# An antibody Fv against a Cytophagales tetratricopeptide repeat protein

The target was a tetratricopeptide repeat domain protein from Cytophagales, possibly just one domain of it. The site combined several helices with adjoining loops.

Target sequence: MTTLTNPSYIKNNIMKNNKAKLSRSHQAIILMQQAKQLFESNNYNEAIQYYTRVIDLGTTLNNLAYTLYMRGCTYEAVGNIEEACIDWNEAQKLNIVHSLGVDFVEEALSKYQVN

Starting Fv: VH: QVQLQESGPGLVKPSETLSLTCTVSGGLISLPGNVWGWIRQPPGKGLEWIGSIGSSGRAYYNPSLKSRVTISVDTSKNQFSLKMNSMTAADTAVYYCARLEPGLSDTDFDVSGLFIVYWGQGTLVTVSS VL: QSALTQPPSVSGAPGQRVAISCTGSSANIGSGNNVHWYQQLPRTAPKLLIYGSNTRPSGVPDRFSGSQSGTSASLVITGLQPEDEADYFCQSAGDDRTTLVFGTGTKVTVL

In silico complex, binder last:
Amino acid sequence: MTTLTNPSYIKNNIMKNNKAKLSRSHQAIILMQQAKQLFESNNYNEAIQYYTRVIDLGTTLNNLAYTLYMRGCTYEAVGNIEEACIDWNEAQKLNIVHSLGVDFVEEALSKYQVN
Amino acid sequence: QVQLQESGPGLVKPSETLSLTCTVSGGLISLPGNVWGWIRQPPGKGLEWIGSIGSSGRAYYNPSLKSRVTISVDTSKNQFSLKMNSMTAADTAVYYCARLEPGLSDTDFDVSGLFIVYWGQGTLVTVSS
Amino acid sequence: QSALTQPPSVSGAPGQRVAISCTGSSANIGSGNNVHWYQQLPRTAPKLLIYGSNTRPSGVPDRFSGSQSGTSASLVITGLQPEDEADYFCQSAGDDRTTLVFGTGTKVTVL
Repeated sequence: MTTLTNPSYIKNNIMKNNKAKLSRSHQAIILMQQAKQLFESNNYNEAIQYYTRVIDLGTTLNNLAYTLYMRGCTYEAVGNIEEACIDWNEAQKLNIVHSLGVDFVEEALSKYQVN
Repeated sequence: QVQLQESGPGLVKPSETLSLTCTVSGGLISLPGNVWGWIRQPPGKGLEWIGSIGSSGRAYYNPSLKSRVTISVDTSKNQFSLKMNSMTAADTAVYYCARLEPGLSDTDFDVSGLFIVYWGQGTLVTVSS
Repeated sequence: QSALTQPPSVSGAPGQRVAISCTGSSANIGSGNNVHWYQQLPRTAPKLLIYGSNTRPSGVPDRFSGSQSGTSASLVITGLQPEDEADYFCQSAGDDRTTLVFGTGTKVTVL
């Protein structure tokens, strides 16, 4: 009798948690697109707010790395280099393989390294 | 809104080098987070990715074409370019320039890849003696 | 790197549902590579229809939907309209995730 360690109970809780993550990650993707449009329109302060909402909401590691990279670029655009480097360092720690994206973070950080 | 326009010769002789330029308007090519690419389509056939280049200047190429393709960026003209050596009749196609973006993912199980957000209008290149 | 496999053609009457498959391998779609879809109207450049396997960009009608499972992805068109007559291409990262690979293309005919 397996009622005390019922696999169905464990599976149901895992599926419930995954469903909640998927919903938040889907919302995060929408916010990331809106932030990108704001960034491209030079609406930097609003773009920062939208990227911050993505980070606070939570998303997949891949999307988080991209969001931190882009928020860093947006901080750089408004002259906030300290905050830009903080975000780029956090993106680098995630160490997520991404088509062309890893080189972006390394290049961004190299602009402000002290010799 | 970003717009892309291909320019270059419509006719190339066999063994010669194709040189195409894509002019970007409505946005700066040097802005971070964007990827620029070339795709081709032989008449009546499917799509083939040629290569792409990011804001860092690093390029990636289709392995089947890599030995004869170079993609480069000219930020002062807001343009990126394709050079393809040793053209043959098999290279006759419509050539598109494009803006690509890194893919996004709903889950940690999925892997992001580049997708094409904006396409140019395309330019037919015919390779004929 | 082999192209992703799509049926050469599908057809349906206005108002009907059609589905287009996009099949890769365990090394690409089966390893979790996202699938994107493009619509190419006759004599025009392709345009983005679905990205990230299931997301519609702004301006794409909700009768278009995408999904992914196993080594395959699917594009579904419900309420088929005459203007949906076009070529449809899927695209994903290759086995080497620094590359892009397209599907073989599917012509949708509206009867």

Every structure here, and every gain, loss or tie, was calculated rather than measured. HC and LC mark the antibody's heavy and light chains, and unprefixed residues belong to the target. Numbering runs sequentially along each chain. Each candidate was compared with its parent, the best design up to that point.

## The middle of CDR-H3

The first candidate carried HC D108V, replacing an aspartate that lay against T60 and hydrogen-bonded to the L61 backbone. Bearing it, the Fv was predicted to bind about as strongly, and the parent stayed. Valine made no lasting contact, but HC D106 settled against H26 and I29, perhaps compensating.

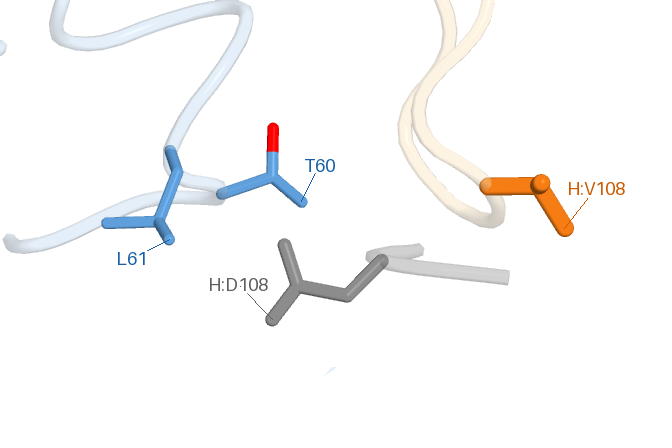
HC D108V beside T60 and L61, with the old side chain gray, the new one orange and target residues blue. Dashes in these pictures mark polar contacts in a single prediction; the discussion ignores those that don't recur across predictions.

Next came HC D106E with HC G113E. The aspartate's backbone had bonded to S25, while the glycine only grazed S99. Predicted binding improved, and this became the parent. HC E106 kept the S25 bond, packed against S25 and H26, and hydrogen-bonded to H26, whereas HC E113 remained peripheral. The longer reach at HC 106 was the likelier cause, though neither mutation was tested alone.

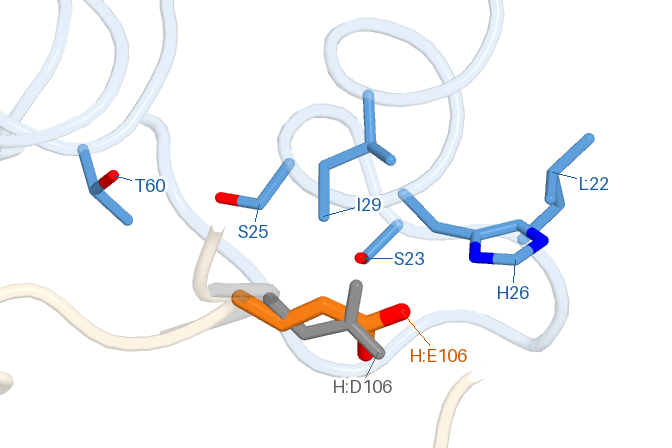
HC D106E with S25, H26 and I29.

## Around Y66, K36 and the L100 loop

HC P102A altered a proline resting on Y66, H98 and F104, and its companion LC T98I a threonine that skimmed L100. With both, affinity was expected to fall sharply. The pose shifted, alanine only brushed Y66 and L100, and the isoleucine scarcely reached H98. Proline had probably both stiffened CDR-H3 and filled space between aromatic rings, although the LC mutation may have shared the blame.

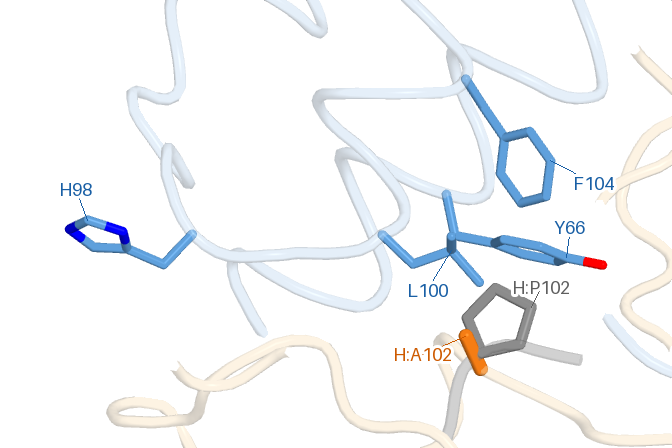
HC P102A among Y66, H98, L100 and F104.

HC N34G removed an asparagine hydrogen-bonded to K36, while LC T98P changed the same threonine at the edge of L100. This candidate was modelled as binding far more loosely. The pose moved again, the K36 bond vanished, and HC V35 left F104. Glycine may have slackened CDR-H1, or proline, still barely meeting L100, may have distorted CDR-L3.

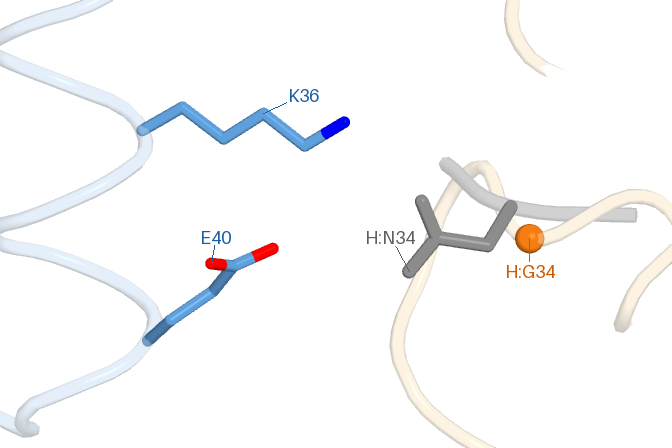
HC N34G near K36 and E40.

HC Y60M and HC L114G came together. The tyrosine had covered L100 and V102, and the leucine had packed against L100 and bonded through its backbone to S99. Modeling suggested that the Fv lost affinity. Methionine merely grazed G101 and glycine held no steady contact, so uncovering L100 from both positions was the probable cost.

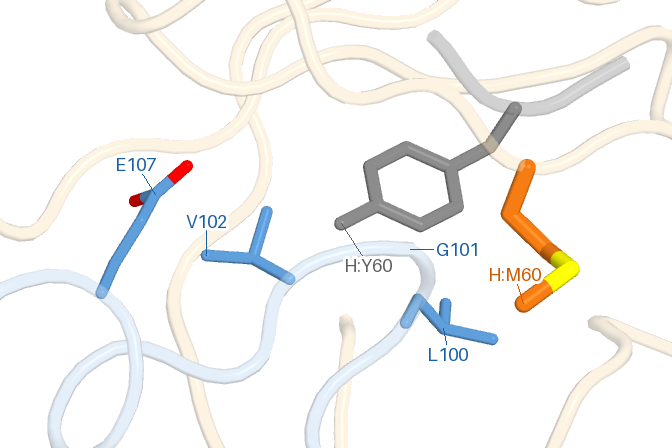
HC Y60M beside L100, G101 and V102.

LC T99D replaced another threonine in glancing contact with L100. Bearing it, the Fv was predicted to bind less strongly. Aspartate was just as marginal, yet the HC R58 salt bridge to E106 and backbone bonds from CDR-H3 to T60 and S25 disappeared. The local contacts did not explain these distant losses.

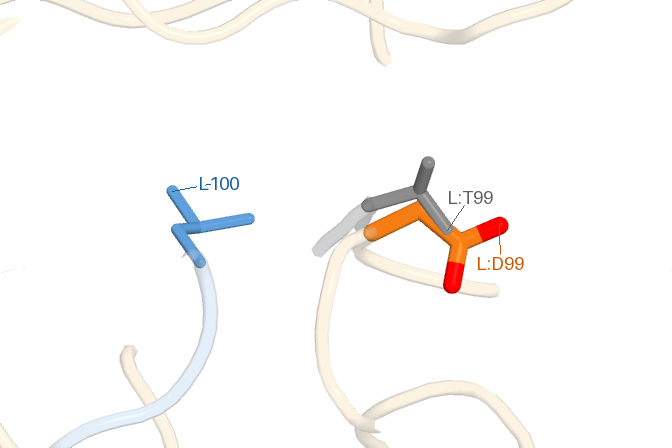
LC T99D next to L100.

## CDR-H1 and the CDR-H3 flank

HC N34Y, on its own, changed the asparagine bonded to K36. Computed binding improved, making this the parent. Tyrosine packed against and hydrogen-bonded to both K36 and E40, and HC P32 gained Y69 and M70. A ring lying along those charged side chains, with a hydroxyl for their tips, apparently outweighed the loss of the HC R99 salt bridge to E40.

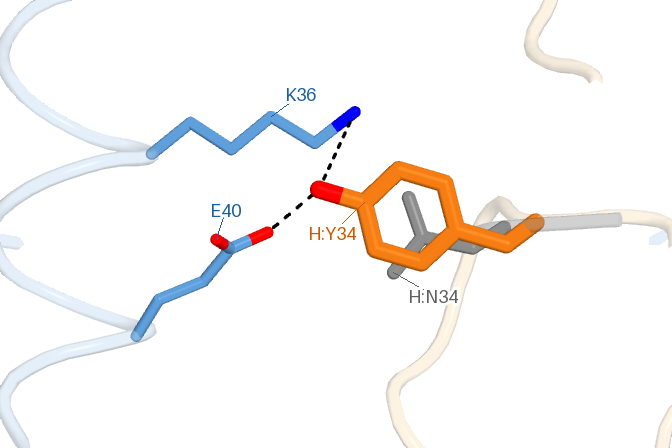
HC N34Y with K36 and E40.

HC P32Y was paired with HC L114F. The proline had nestled among F39, Y69, M70 and C73, and the leucine had covered L100 and V102 while bonding to S99. Affinity was expected to drop steeply. Tyrosine kept only F39 and Y69; phenylalanine packed on S99, L100 and F104 but lost V102 and the backbone bond. Either ring may have been too bulky.

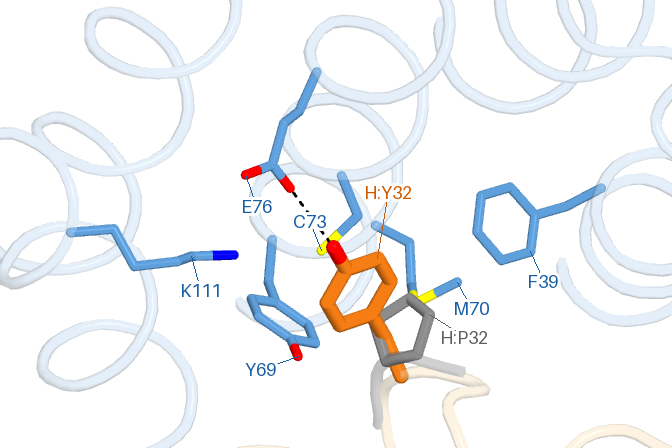
HC P32Y against F39, Y69, M70 and C73.

HC V111I enlarged a valine that had no persistent target contact. The Fv was modelled as binding much like the parent, which was retained. Isoleucine only brushed N62 and V97, presumably too lightly to matter.

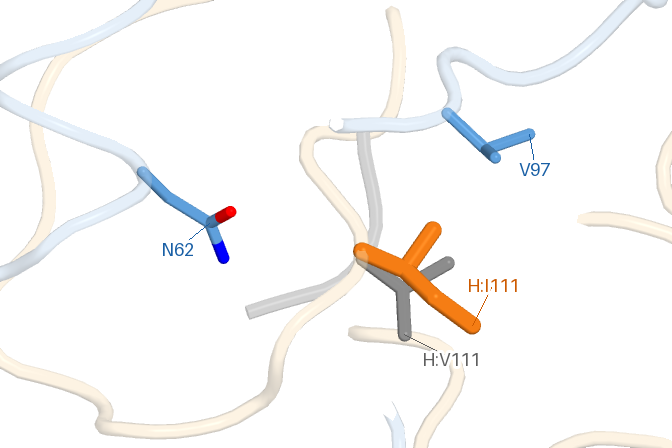
HC V111I near N62 and V97.

HC P32W, HC Y34T and HC Y60K changed, respectively, the proline in the F39 pocket, the tyrosine spanning K36 and E40, and the tyrosine over L100, G101 and V102. Modeling suggested a large loss of affinity. No reliable pose emerged, so there were no new contacts to read. Crowding the pocket while removing both tyrosines plausibly disturbed too much at once.

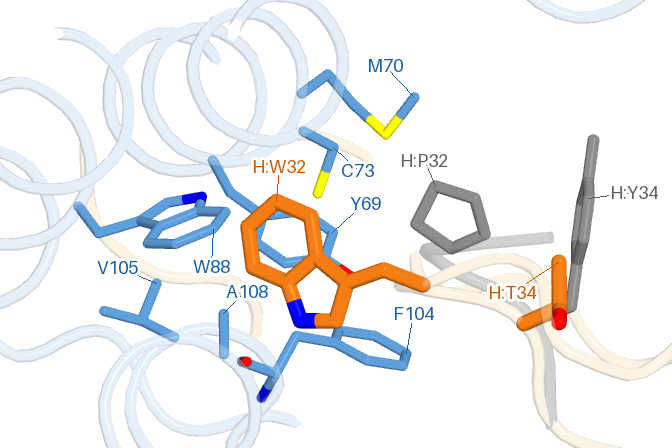
HC P32W and HC Y34T laid onto the parent's pose, near Y69, M70, C73 and F104.

Another candidate combined HC Y34N, reverting the tyrosine on K36 and E40; HC L114M, at the leucine over L100 and V102; and LC R97F, at an arginine paired backbone to backbone with L100. Bearing these, the Fv was predicted to bind less strongly. Methionine kept the leucine's contacts and added F104, and phenylalanine kept the pairing and added H98 and S99. Asparagine reached only K36, however, and HC P32 lost Y69 and M70. Given the earlier single mutation, the reversion was the likeliest cause.

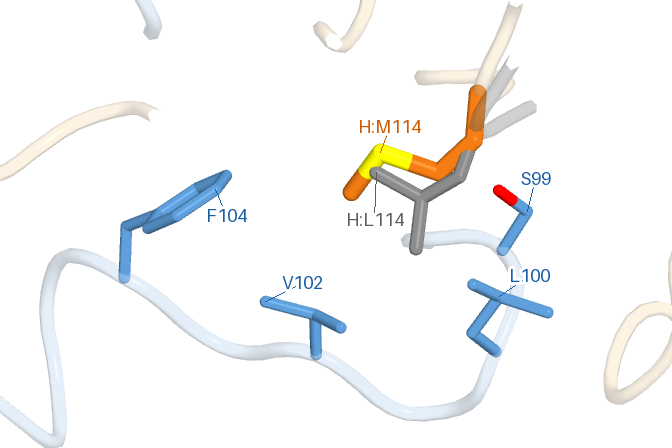
HC L114M with S99, L100, V102 and F104.

## Between N62 and V97, and around the rim

HC L31S, HC F109T and HC S112L arrived together. The leucine had lain on F39 and E40, the phenylalanine had no stable contact, and the serine had bonded to H98 and the S99 backbone. Predicted binding rose, and this became the parent. HC S31 let go of the target, but HC L112 packed against Y66 and I96. Backbone pairings formed from HC T109 to N62, and from HC D110 and HC L112 to V97. CDR-H3 seemed to have reseated around a hydrophobic anchor, though no single mutation could be credited.

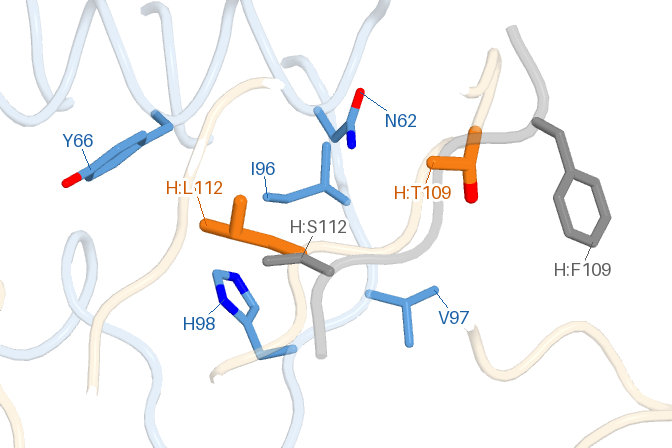
HC S112L and HC F109T with N62, Y66, I96 and V97.

HC G103P changed a glycine skimming N63 and Y66, and LC R97N an arginine that lay on V97 and S99 and paired with the L100 backbone. Affinity was expected to hold steady, and the parent stayed. Proline barely met N63, while asparagine kept V97 and the pairing, which needs no particular side chain.

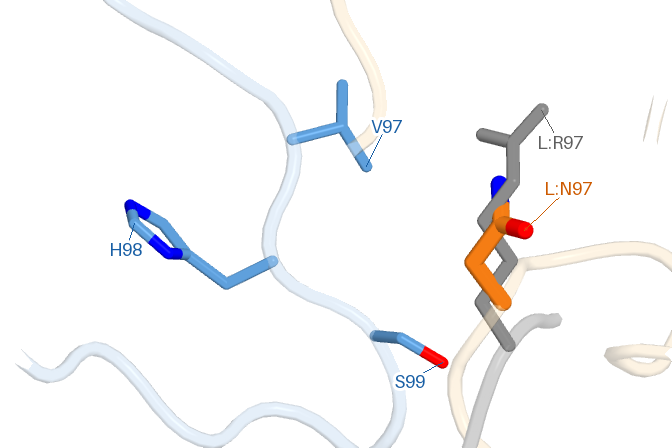
LC R97N beside V97, H98 and S99.

HC Y60N, HC G103A and HC V111I followed. The tyrosine had covered L100 through V102 and bonded to the G101 backbone, the glycine had grazed N63 and Y66, and the valine now touched V97 and bonded through its backbone to N62. This candidate was modelled as binding more tightly and became the parent. Asparagine packed on L100 and bonded to its backbone, alanine barely reached N62, and isoleucine kept valine's contacts. HC S31 also bonded to E40, and HC P32 to K36. Small adjustments across the interface may have added up, but their shares were unresolved.

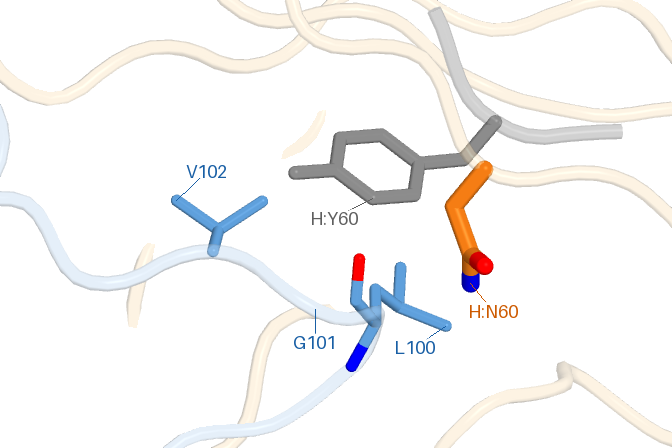
HC Y60N with L100, G101 and V102.

HC S56E, HC D110W and HC L112Y replaced a serine bonded to E107, an aspartate paired with the V97 backbone, and the leucine among N62, Y66, I96 and F104. Modeling suggested a loss of affinity. Glutamate barely touched E107, possibly through charge repulsion. Both aromatics kept their V97 pairing, but HC T109 and HC I111 lost their bonds to N62, as if the added bulk had displaced the loop.

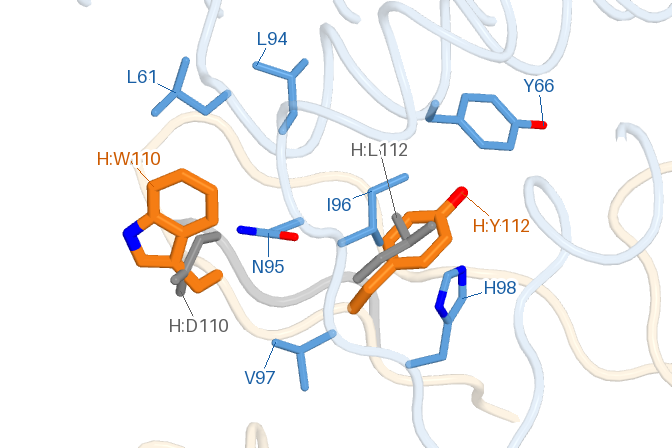
HC L112Y and HC D110W near Y66, I96, V97 and H98.

## What the target wanted

The best design carried HC L31S, N34Y, Y60N, G103A, D106E, F109T, V111I, S112L and G113E, with LC unchanged. Its interface was confidently modelled, and its predicted binding far exceeded the starting Fv's.

Final Fv: VH: QVQLQESGPGLVKPSETLSLTCTVSGGLISSPGYVWGWIRQPPGKGLEWIGSIGSSGRANYNPSLKSRVTISVDTSKNQFSLKMNSMTAADTAVYYCARLEPALSETDTDILELFIVYWGQGTLVTVSS VL: QSALTQPPSVSGAPGQRVAISCTGSSANIGSGNNVHWYQQLPRTAPKLLIYGSNTRPSGVPDRFSGSQSGTSASLVITGLQPEDEADYFCQSAGDDRTTLVFGTGTKVTVL

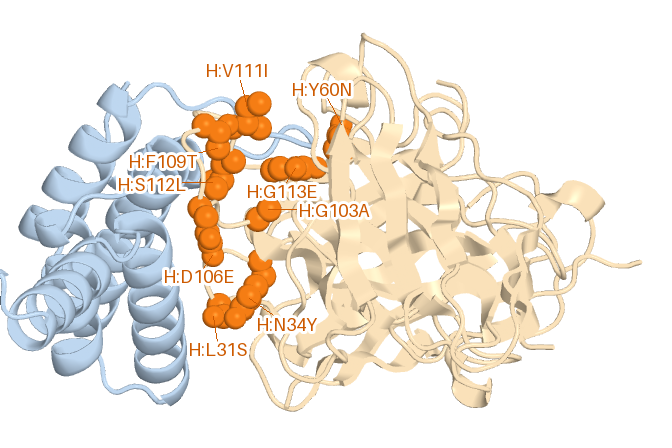
The final complex, with the target pale blue, the binder pale orange and side chains that differ from the start as orange spheres.

The predictions favored an interface carried mainly by HC. The clearest preference was tyrosine at HC 34, against K36 and E40. Evidence from combined mutations favored compact prolines at HC 32 in the F39 pocket and HC 102 on Y66, glutamate at HC 106 reaching H26, and leucines at HC 112 and HC 114 against Y66, I96 and the L100 loop. It also favored a CDR-H3 backbone free to bond with N62 and V97, and a side chain at HC 60, such as asparagine, able to pack on that L100 loop and bond to its backbone.

The predictions disfavored aspartate at LC 99. Less certainly, they argued against large aromatics at HC 32, 110, 112 and 114, glycine at HC 34 or 114, changes at LC 98, and an acidic side chain facing E107.